# A nanobody against a Lactobacillaceae DNA-binding protein

The target was a DNA-binding protein from Lactobacillaceae, possibly a single domain of it. The site was a largely helical surface where leucine, methionine and other nonpolar side chains lay among glutamates and lysines.

Target sequence: MAFDPNGSRMFNIQGLMEEMQTSREKVESLVSMPGCPEFYYPNQKRPVYPESEMLAFIKAKTTYKRPM

Starting nanobody sequence: QVQLVESGGGLVQPRGSLRLSCAASGFKSLILTMSWYRQAPGKEREMVSTIFWFAGTTVYSDSVKGRFTISRDNAKNTVYLHMNSLKPEDTAVYYCNAATLDGDPWGQGTQVTVSS

Here is the predicted structure of the unmutated complex.
């Protein structure tokens, strides 16, 4: 697991599977959603997902679905 | 389809404690968060606490901070609300809600009554 400069974690797909205790298929469904934050290190083809931005993304999604 | 079933409600004396449970079944989609809401007669439903399936993050309303604790069982899709130092003002129907990739289901609710 990589760390960003602020000490937040950076997740790849496997890291998200472990963190959320779920399958690759379900993680891939999550990160494919519009607005999911992606970060690319120089010369890397696959993104990583910053912890703080992922929290904000998930929070915004739950906020849109406030009850009644 | 995910179905949420709350349990653990009941009648309790002031300054007492209760533990509410919310069990998710029929689960096919990724759960992002689970929340407890409550609604007292004549009032709007309000958020009590939310737990994220990511980063261990929890959120509490100001009215319950320091008294209520939300937690989950890492091995299953069950969330708990540990309510301590209960007050008559906590009397309400408590609802479990999940945010998932495919929808945001609600449970049927469980009544918590704190006698005055």
């Amino acid at each position: 697991m990589a760390f960003d400069p602020n000490g937040s974690r950076m997740f790849n797909i496997q890291g998200l599977m472990e963190e959320m205790q779920t399958s690759r298929e379900k993680v891939e469904s999550l990160v494919s959603m519009p607005g999911c934050p992606e970060f690319y290190y120089p010369n890397q083809k696959r993104p990583v997902y910053p912890e703080s931005e992922m929290l904000a993304f998930i929070k915004a999604k739950t906020t849109y679905k406030r009850p009644m | 389809q995910v179905q949420l079933v709350e349990s653990g409600g009941g009648l309790v004396q002031p300054r007492g404690s209760l533990r509410l449970s919310c069990a998710a079944s029929g689960f096919k989609s990724l759960i992002l968060t689970m929340s407890w809401y409550r609604q007292a007669p004549g009032k709007e439903r309000e958020m009590v606490s939310t737990i994220f399936w990511f980063a261990g993050t929890t959120v509490y309303s100001d009215s319950v901070k320091g008294r209520f604790t939300i937690s989950r069982d890492n091995a299953k899709n069950t969330v708990y609300l540990h309510m301590n130092s209960l007050k008559p003002e906590d009397t309400a129907v408590y609802y479990c809600n999940a945010a998932t990739l495919d929808g945001d289901p609600w449970g049927q609710g469980t009544q918590v009554t704190v006698s005055s």

Numbering is sequential along each chain and follows no antibody scheme. Nothing was measured in a laboratory: all structures were predicted, and each effect was judged by a computed score.

In the starting model, the binder's CDR2 loop set Phe54 among target Phe11, Leu16, Glu19, Met20, Glu51, Met54, Leu55 and Ile58. CDR1 and CDR3 both reached target Leu30 and Thr62, while framework Arg45 met the target's C-terminal tail. Each trial mutated the current lead, the best design up to that point.

## Trial 1: p.Thr33Gln

The CDR1 mutation p.Thr33Gln gave a large predicted loss against the starting design. Threonine had rested against target Thr62. The longer glutamine may not have fitted there, but the variant could not be placed reliably enough to tell.

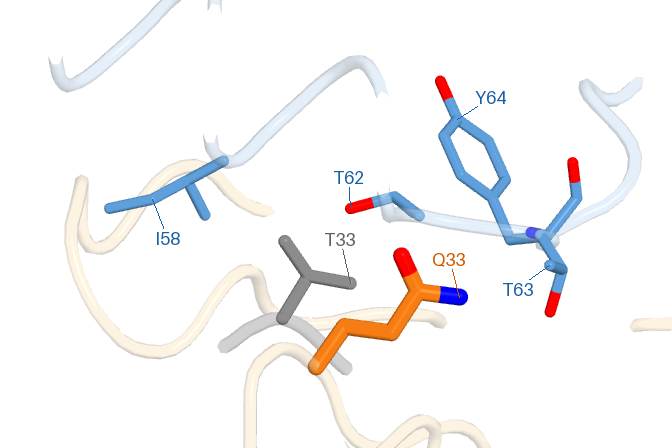
Binder p.Thr33Gln, with the old side chain gray, the new one orange, and target residues including Ile58 and Thr62 blue. Throughout, dashed lines are the polar contacts of just the one model drawn; the text counts only contacts that most of the models share.

## Trial 2: p.Leu101Phe

In CDR3, p.Leu101Phe was inferior by the score. Leucine had lain against target Ser29 and Leu30. A rigid ring perhaps suited this helical surface less well, although its contacts remained uncertain.

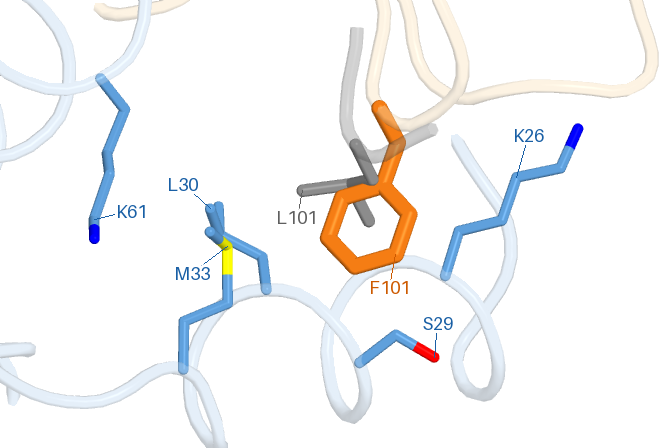
Binder p.Leu101Phe beside target Ser29, Leu30 and Met33.

## Trial 3: p.Leu101Trp

A predicted loss also followed p.Leu101Trp. No dependable arrangement emerged, so crowding of target Ser29 and Leu30 by the bulky indole was only a possible explanation.

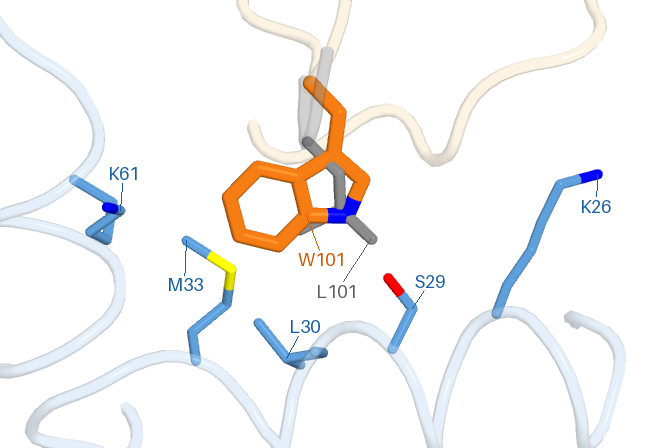
Binder p.Leu101Trp with target Lys26, Ser29 and Leu30.

## Trial 4: p.Phe52Asp

The CDR2 mutation p.Phe52Asp left the score about level and was not kept. Phenylalanine had touched target Leu55, Ile58 and Lys59, whereas the short, charged aspartate reached only Leu55. Binder Ala55 also lost its backbone hydrogen bond to target Glu19 and its contact with target Glu51. The contacts did not explain why this cost so little.

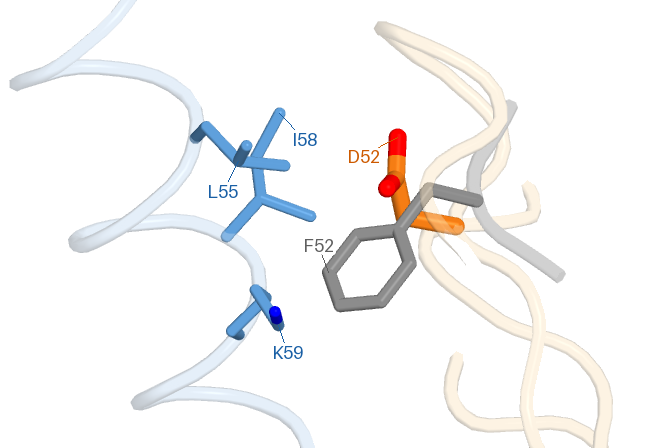
Binder p.Phe52Asp near target Leu55, Ile58 and Lys59.

## Trial 5: p.Leu32Val

With p.Leu32Val in CDR1, the design was far inferior by the score. Leucine had contacted target Leu30 and Lys61. Valine, shorter and branched nearer the backbone, may have lost that reach or altered the loop, but the modelled complex was too uncertain to say.

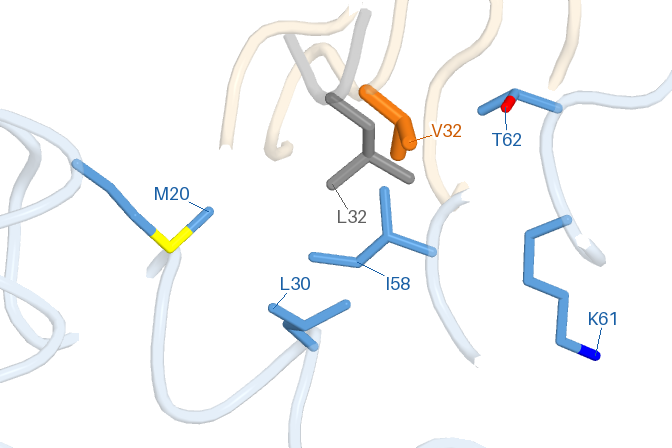
Binder p.Leu32Val with target Leu30, Lys61 and Thr62.

## Trial 6: p.Leu30Phe

The mutation p.Leu30Phe brought a large predicted loss. The binder's CDR1 leucine had nestled among target Met20, Thr22, Lys26 and Leu30. The variant had no trustworthy placement; since phenylalanine is also nonpolar, size or shape probably mattered.

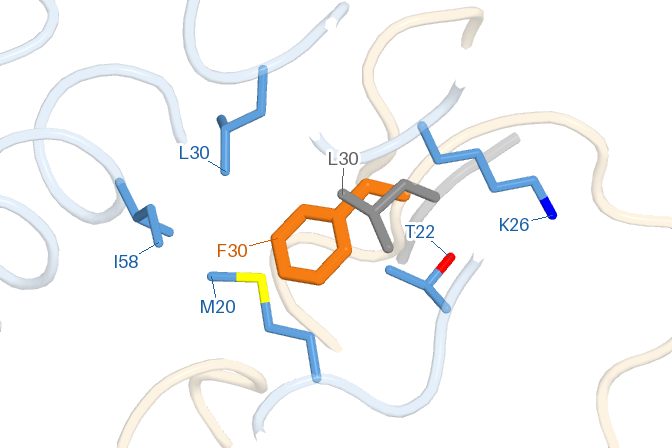
Binder p.Leu30Phe among target Met20, Thr22, Lys26 and Leu30.

## Trial 7: p.Leu101Tyr

By the score, p.Leu101Tyr was far inferior, and the starting design remained the current lead. No credible geometry replaced leucine's contacts with target Ser29 and Leu30. Three aromatic replacements had now fallen short, suggesting a preference for a smaller aliphatic side chain.

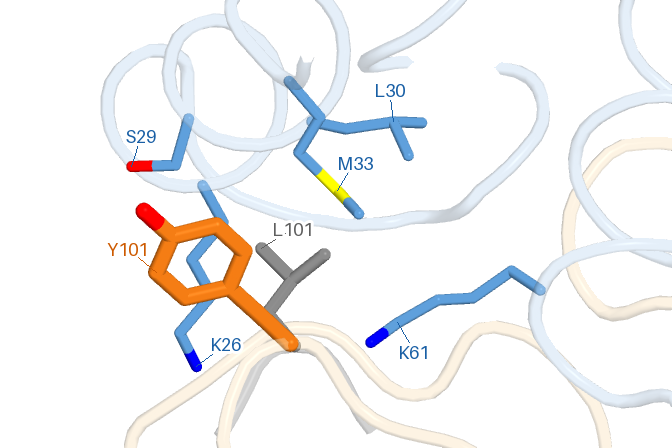
Binder p.Leu101Tyr near target Ser29, Leu30 and Met33.

## Trial 8: p.Phe52Tyr

The mutation p.Phe52Tyr produced a predicted gain and entered the current lead. Tyrosine kept the contacts with target Ile58 and Lys59 but left Leu55, while binder Leu32 exchanged target Leu30 for Thr62. A hydroxyl may suit a ring lying beside a lysine, although no new hydrogen bond appeared to account for the gain.

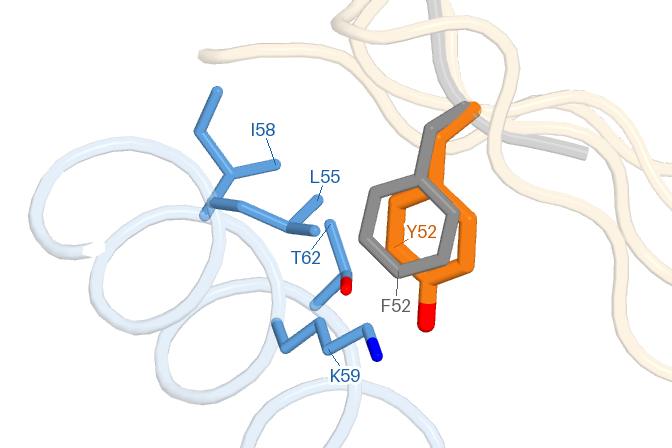
Binder p.Phe52Tyr with target Leu55, Ile58, Lys59 and Thr62.

## Trial 9: p.Lys28Gln

In CDR1, p.Lys28Gln was superior by the score and was carried forward with Tyr52. Both the old and new residues only grazed target Lys26. Neutral glutamine plausibly relieved repulsion between the two lysines, since charges interact without close packing.

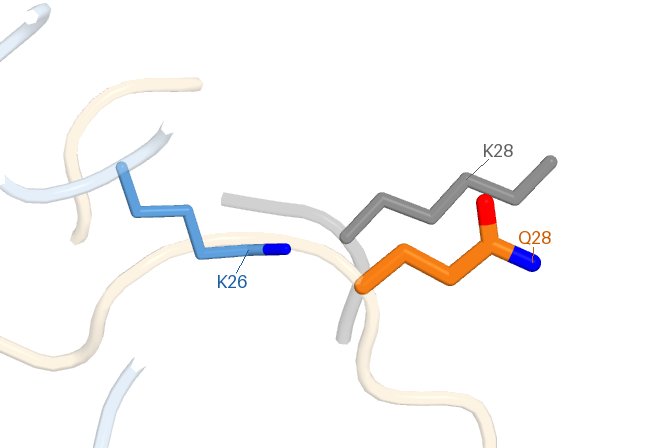
Binder p.Lys28Gln beside target Lys26.

## Trial 10: p.Leu30Tyr

A large predicted loss accompanied p.Leu30Tyr. Leucine's fit against target Met20, Thr22, Lys26 and Leu30 gave way to a complex that could not be modelled with confidence. As with phenylalanine, the ring may have been too broad for the space.

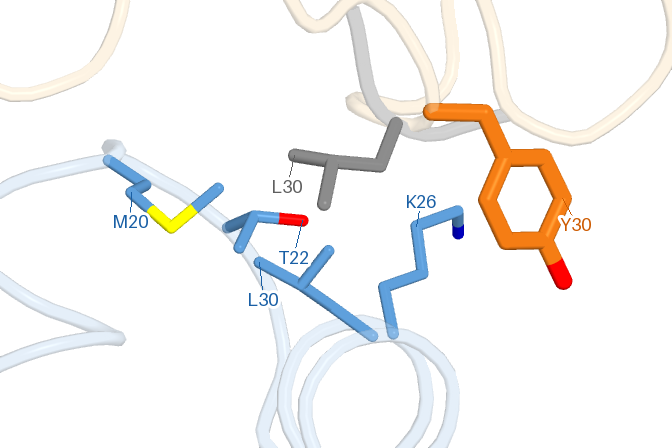
Binder p.Leu30Tyr among target Met20, Thr22, Lys26 and Leu30.

## Trial 11: p.Ala55Leu

The CDR2 mutation p.Ala55Leu was roughly neutral and was set aside. Leucine preserved the backbone hydrogen bond to target Glu19 and the contact with Glu51, and added packing against target Glu19 and Leu55. Binder Thr57 lost its own contact with target Leu55, so the changes may have cancelled.

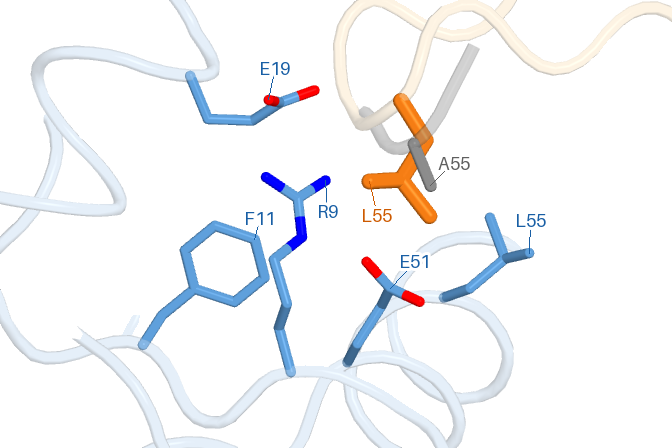
Binder p.Ala55Leu with target Glu19, Glu51 and Leu55.

## Trial 12: p.Leu32Tyr

The p.Leu32Tyr variant scored as far inferior to the current lead. Leucine had by then been leaning on target Thr62, and tyrosine's position could not be established. With both a smaller and a larger residue disfavored, leucine's particular shape seemed important.

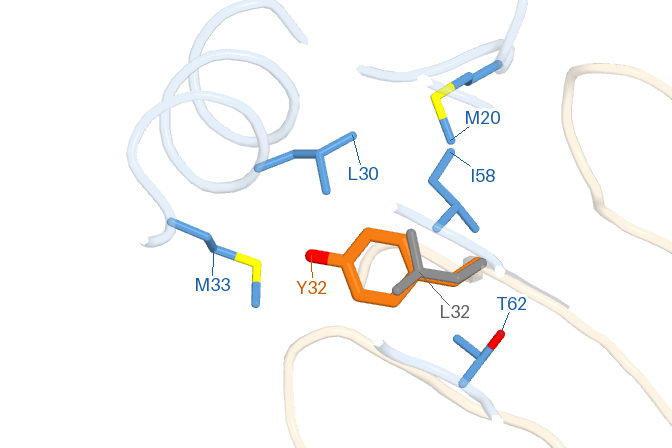
Binder p.Leu32Tyr, laid onto the earlier design's pose, with target Leu30, Ile58 and Thr62.

## Trial 13: p.Tyr52Phe

The reversal p.Tyr52Phe led to a predicted loss, so tyrosine stayed. Phenylalanine regained target Leu55 alongside Ile58 and Lys59, while binder Ala55 parted from target Glu51. The hydroxyl was thus favored with either lysine or glutamine at binder position 28.

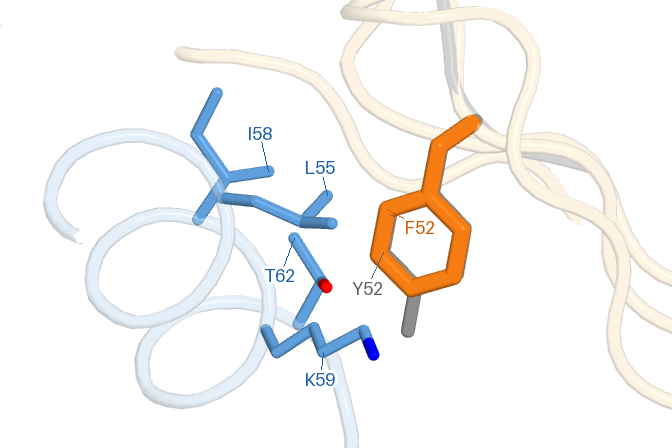
Binder p.Tyr52Phe near target Leu55, Ile58 and Lys59.

## Trial 14: p.Phe54Leu

The mutation p.Phe54Leu proved inferior by the score. Leucine still met target Phe11, Met20, Met54, Leu55 and Ile58, but no longer Leu16, Glu19 or Glu51, and probably underfilled the pocket. Elsewhere, binder Leu32 and Tyr52 picked up target Leu30 and Leu55, respectively, while binder Arg45 and Ala55 lost target Met68 and Glu51.

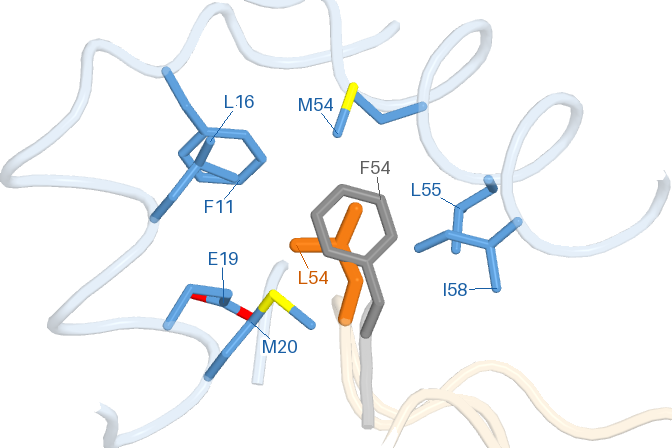
Binder p.Phe54Leu among target Phe11, Leu16, Met20, Met54 and Ile58.

## Trial 15: p.Ala55Lys

For p.Ala55Lys, the predicted loss was large. Lysine retained alanine's backbone hydrogen bond and formed salt bridges with target Glu19 and Glu51, but brought its positive charge close to target Arg9. Binder Thr57 again lost target Leu55. Because leucine had been tolerated here, repulsion or the cost of partly burying a charge was a likelier cause than bulk.

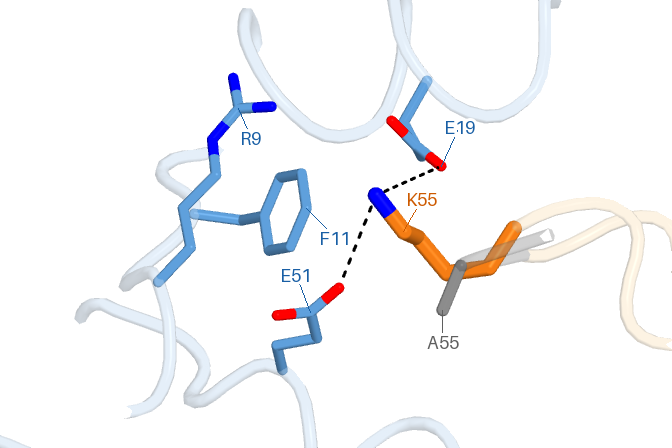
Binder p.Ala55Lys with target Arg9, Glu19 and Glu51.

## Trial 16: p.Tyr52His

Introducing p.Tyr52His made the design far inferior by the score. Histidine held target Lys59 but lost Ile58, which binder Leu32 now touched, and binder Ala55 lost target Glu51. The smaller polar ring may have covered the helix poorly, yet aspartate had shed the same Ile58 contact without penalty, leaving the size of this loss unexplained.

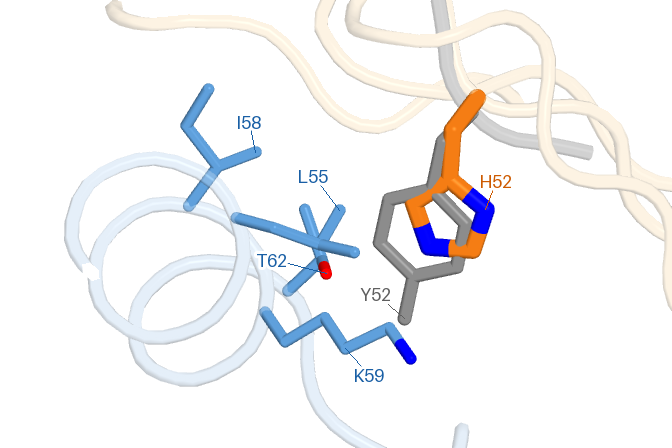
Binder p.Tyr52His beside target Ile58 and Lys59.

## Trial 17: p.Trp53Tyr + p.Gly56Ser

The CDR2 pair p.Trp53Tyr + p.Gly56Ser yielded a predicted gain, and both joined the current lead. Before and after, binder position 53 only brushed target Glu19 and Met20, and position 56 scarcely reached Glu19. Farther away, binder Asn74 gained a hydrogen bond to target Gln21, binder Asp104 met target Lys65, and binder Arg45 lost target Met68. The nanobody may have settled slightly differently, but neither mutation could be credited alone.

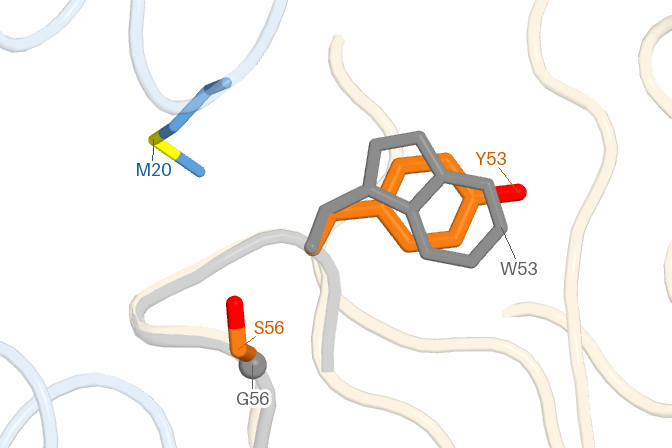
Binder p.Trp53Tyr + p.Gly56Ser with target Met20.

## Trial 18: p.Thr57Ile

A predicted loss resulted from p.Thr57Ile in CDR2. Both side chains lay against target Leu55, so the contacts offered no explanation. Threonine's hydroxyl may simply have suited the surroundings better than extra nonpolar surface.

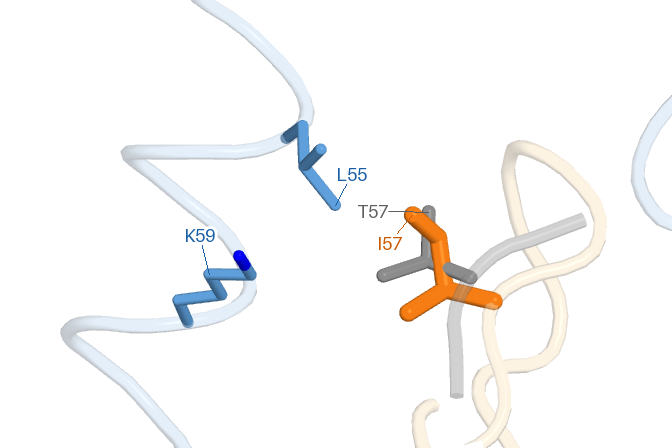
Binder p.Thr57Ile near target Leu55 and Lys59.

## Trial 19: p.Gln28Gly

The mutation p.Gln28Gly made no appreciable difference and was not adopted. Glycine formed a backbone hydrogen bond to target Lys26, which glutamine had only skimmed. The tie fitted the idea that removing lysine's charge mattered more than glutamine itself.

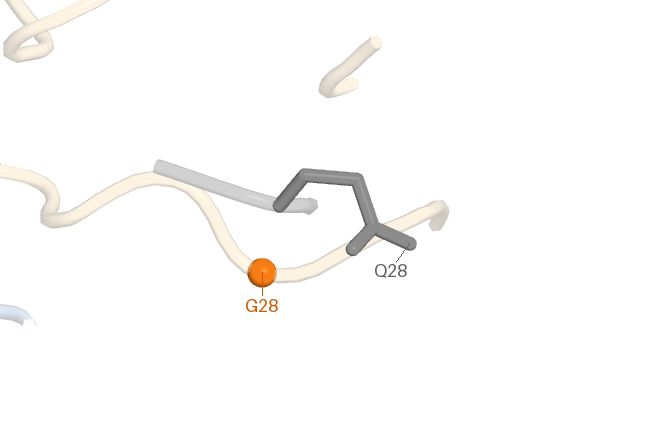
Binder p.Gln28Gly, with no target residue close enough to be drawn.

## The resulting design

The best design overall came from trial 17 and carried p.Lys28Gln + p.Phe52Tyr + p.Trp53Tyr + p.Gly56Ser. It was far superior to the start by the score, and its interface was predicted with moderate confidence.

Final sequence: QVQLVESGGGLVQPRGSLRLSCAASGFQSLILTMSWYRQAPGKEREMVSTIYYFASTTVYSDSVKGRFTISRDNAKNTVYLHMNSLKPEDTAVYYCNAATLDGDPWGQGTQVTVSS

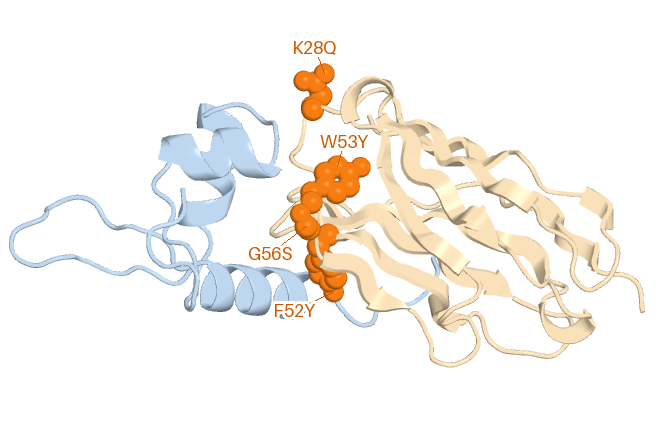
The whole final complex, with the target pale blue, the binder pale orange and the side chains that differ from the start as orange spheres.

## What the predictions favored

The predictions favored a closely fitted nonpolar core: binder Phe54 in the pocket around target Phe11, Met20 and Ile58, leucines at binder positions 30, 32 and 101, and the small binder Thr33 against target Thr62. Tyrosine was the best residue tried at binder position 52, beside target Ile58 and Lys59.

Around that core, the binder fared best with an uncharged residue at 28, alanine or leucine at 55 with its backbone bonded to target Glu19, threonine at 57, and Tyr53 and Ser56 as a pair. Polar support came from binder Asn74, hydrogen-bonded to target Gln21, and binder Asp104, salt-bridged to target Lys65.

The binder residues to avoid, by these predictions, were aromatics at 30, 32 or 101, valine at 32, glutamine at 33, histidine at 52, leucine at 54 and isoleucine at 57. Lysine was disfavored near target Lys26 and Arg9, even where it could form salt bridges.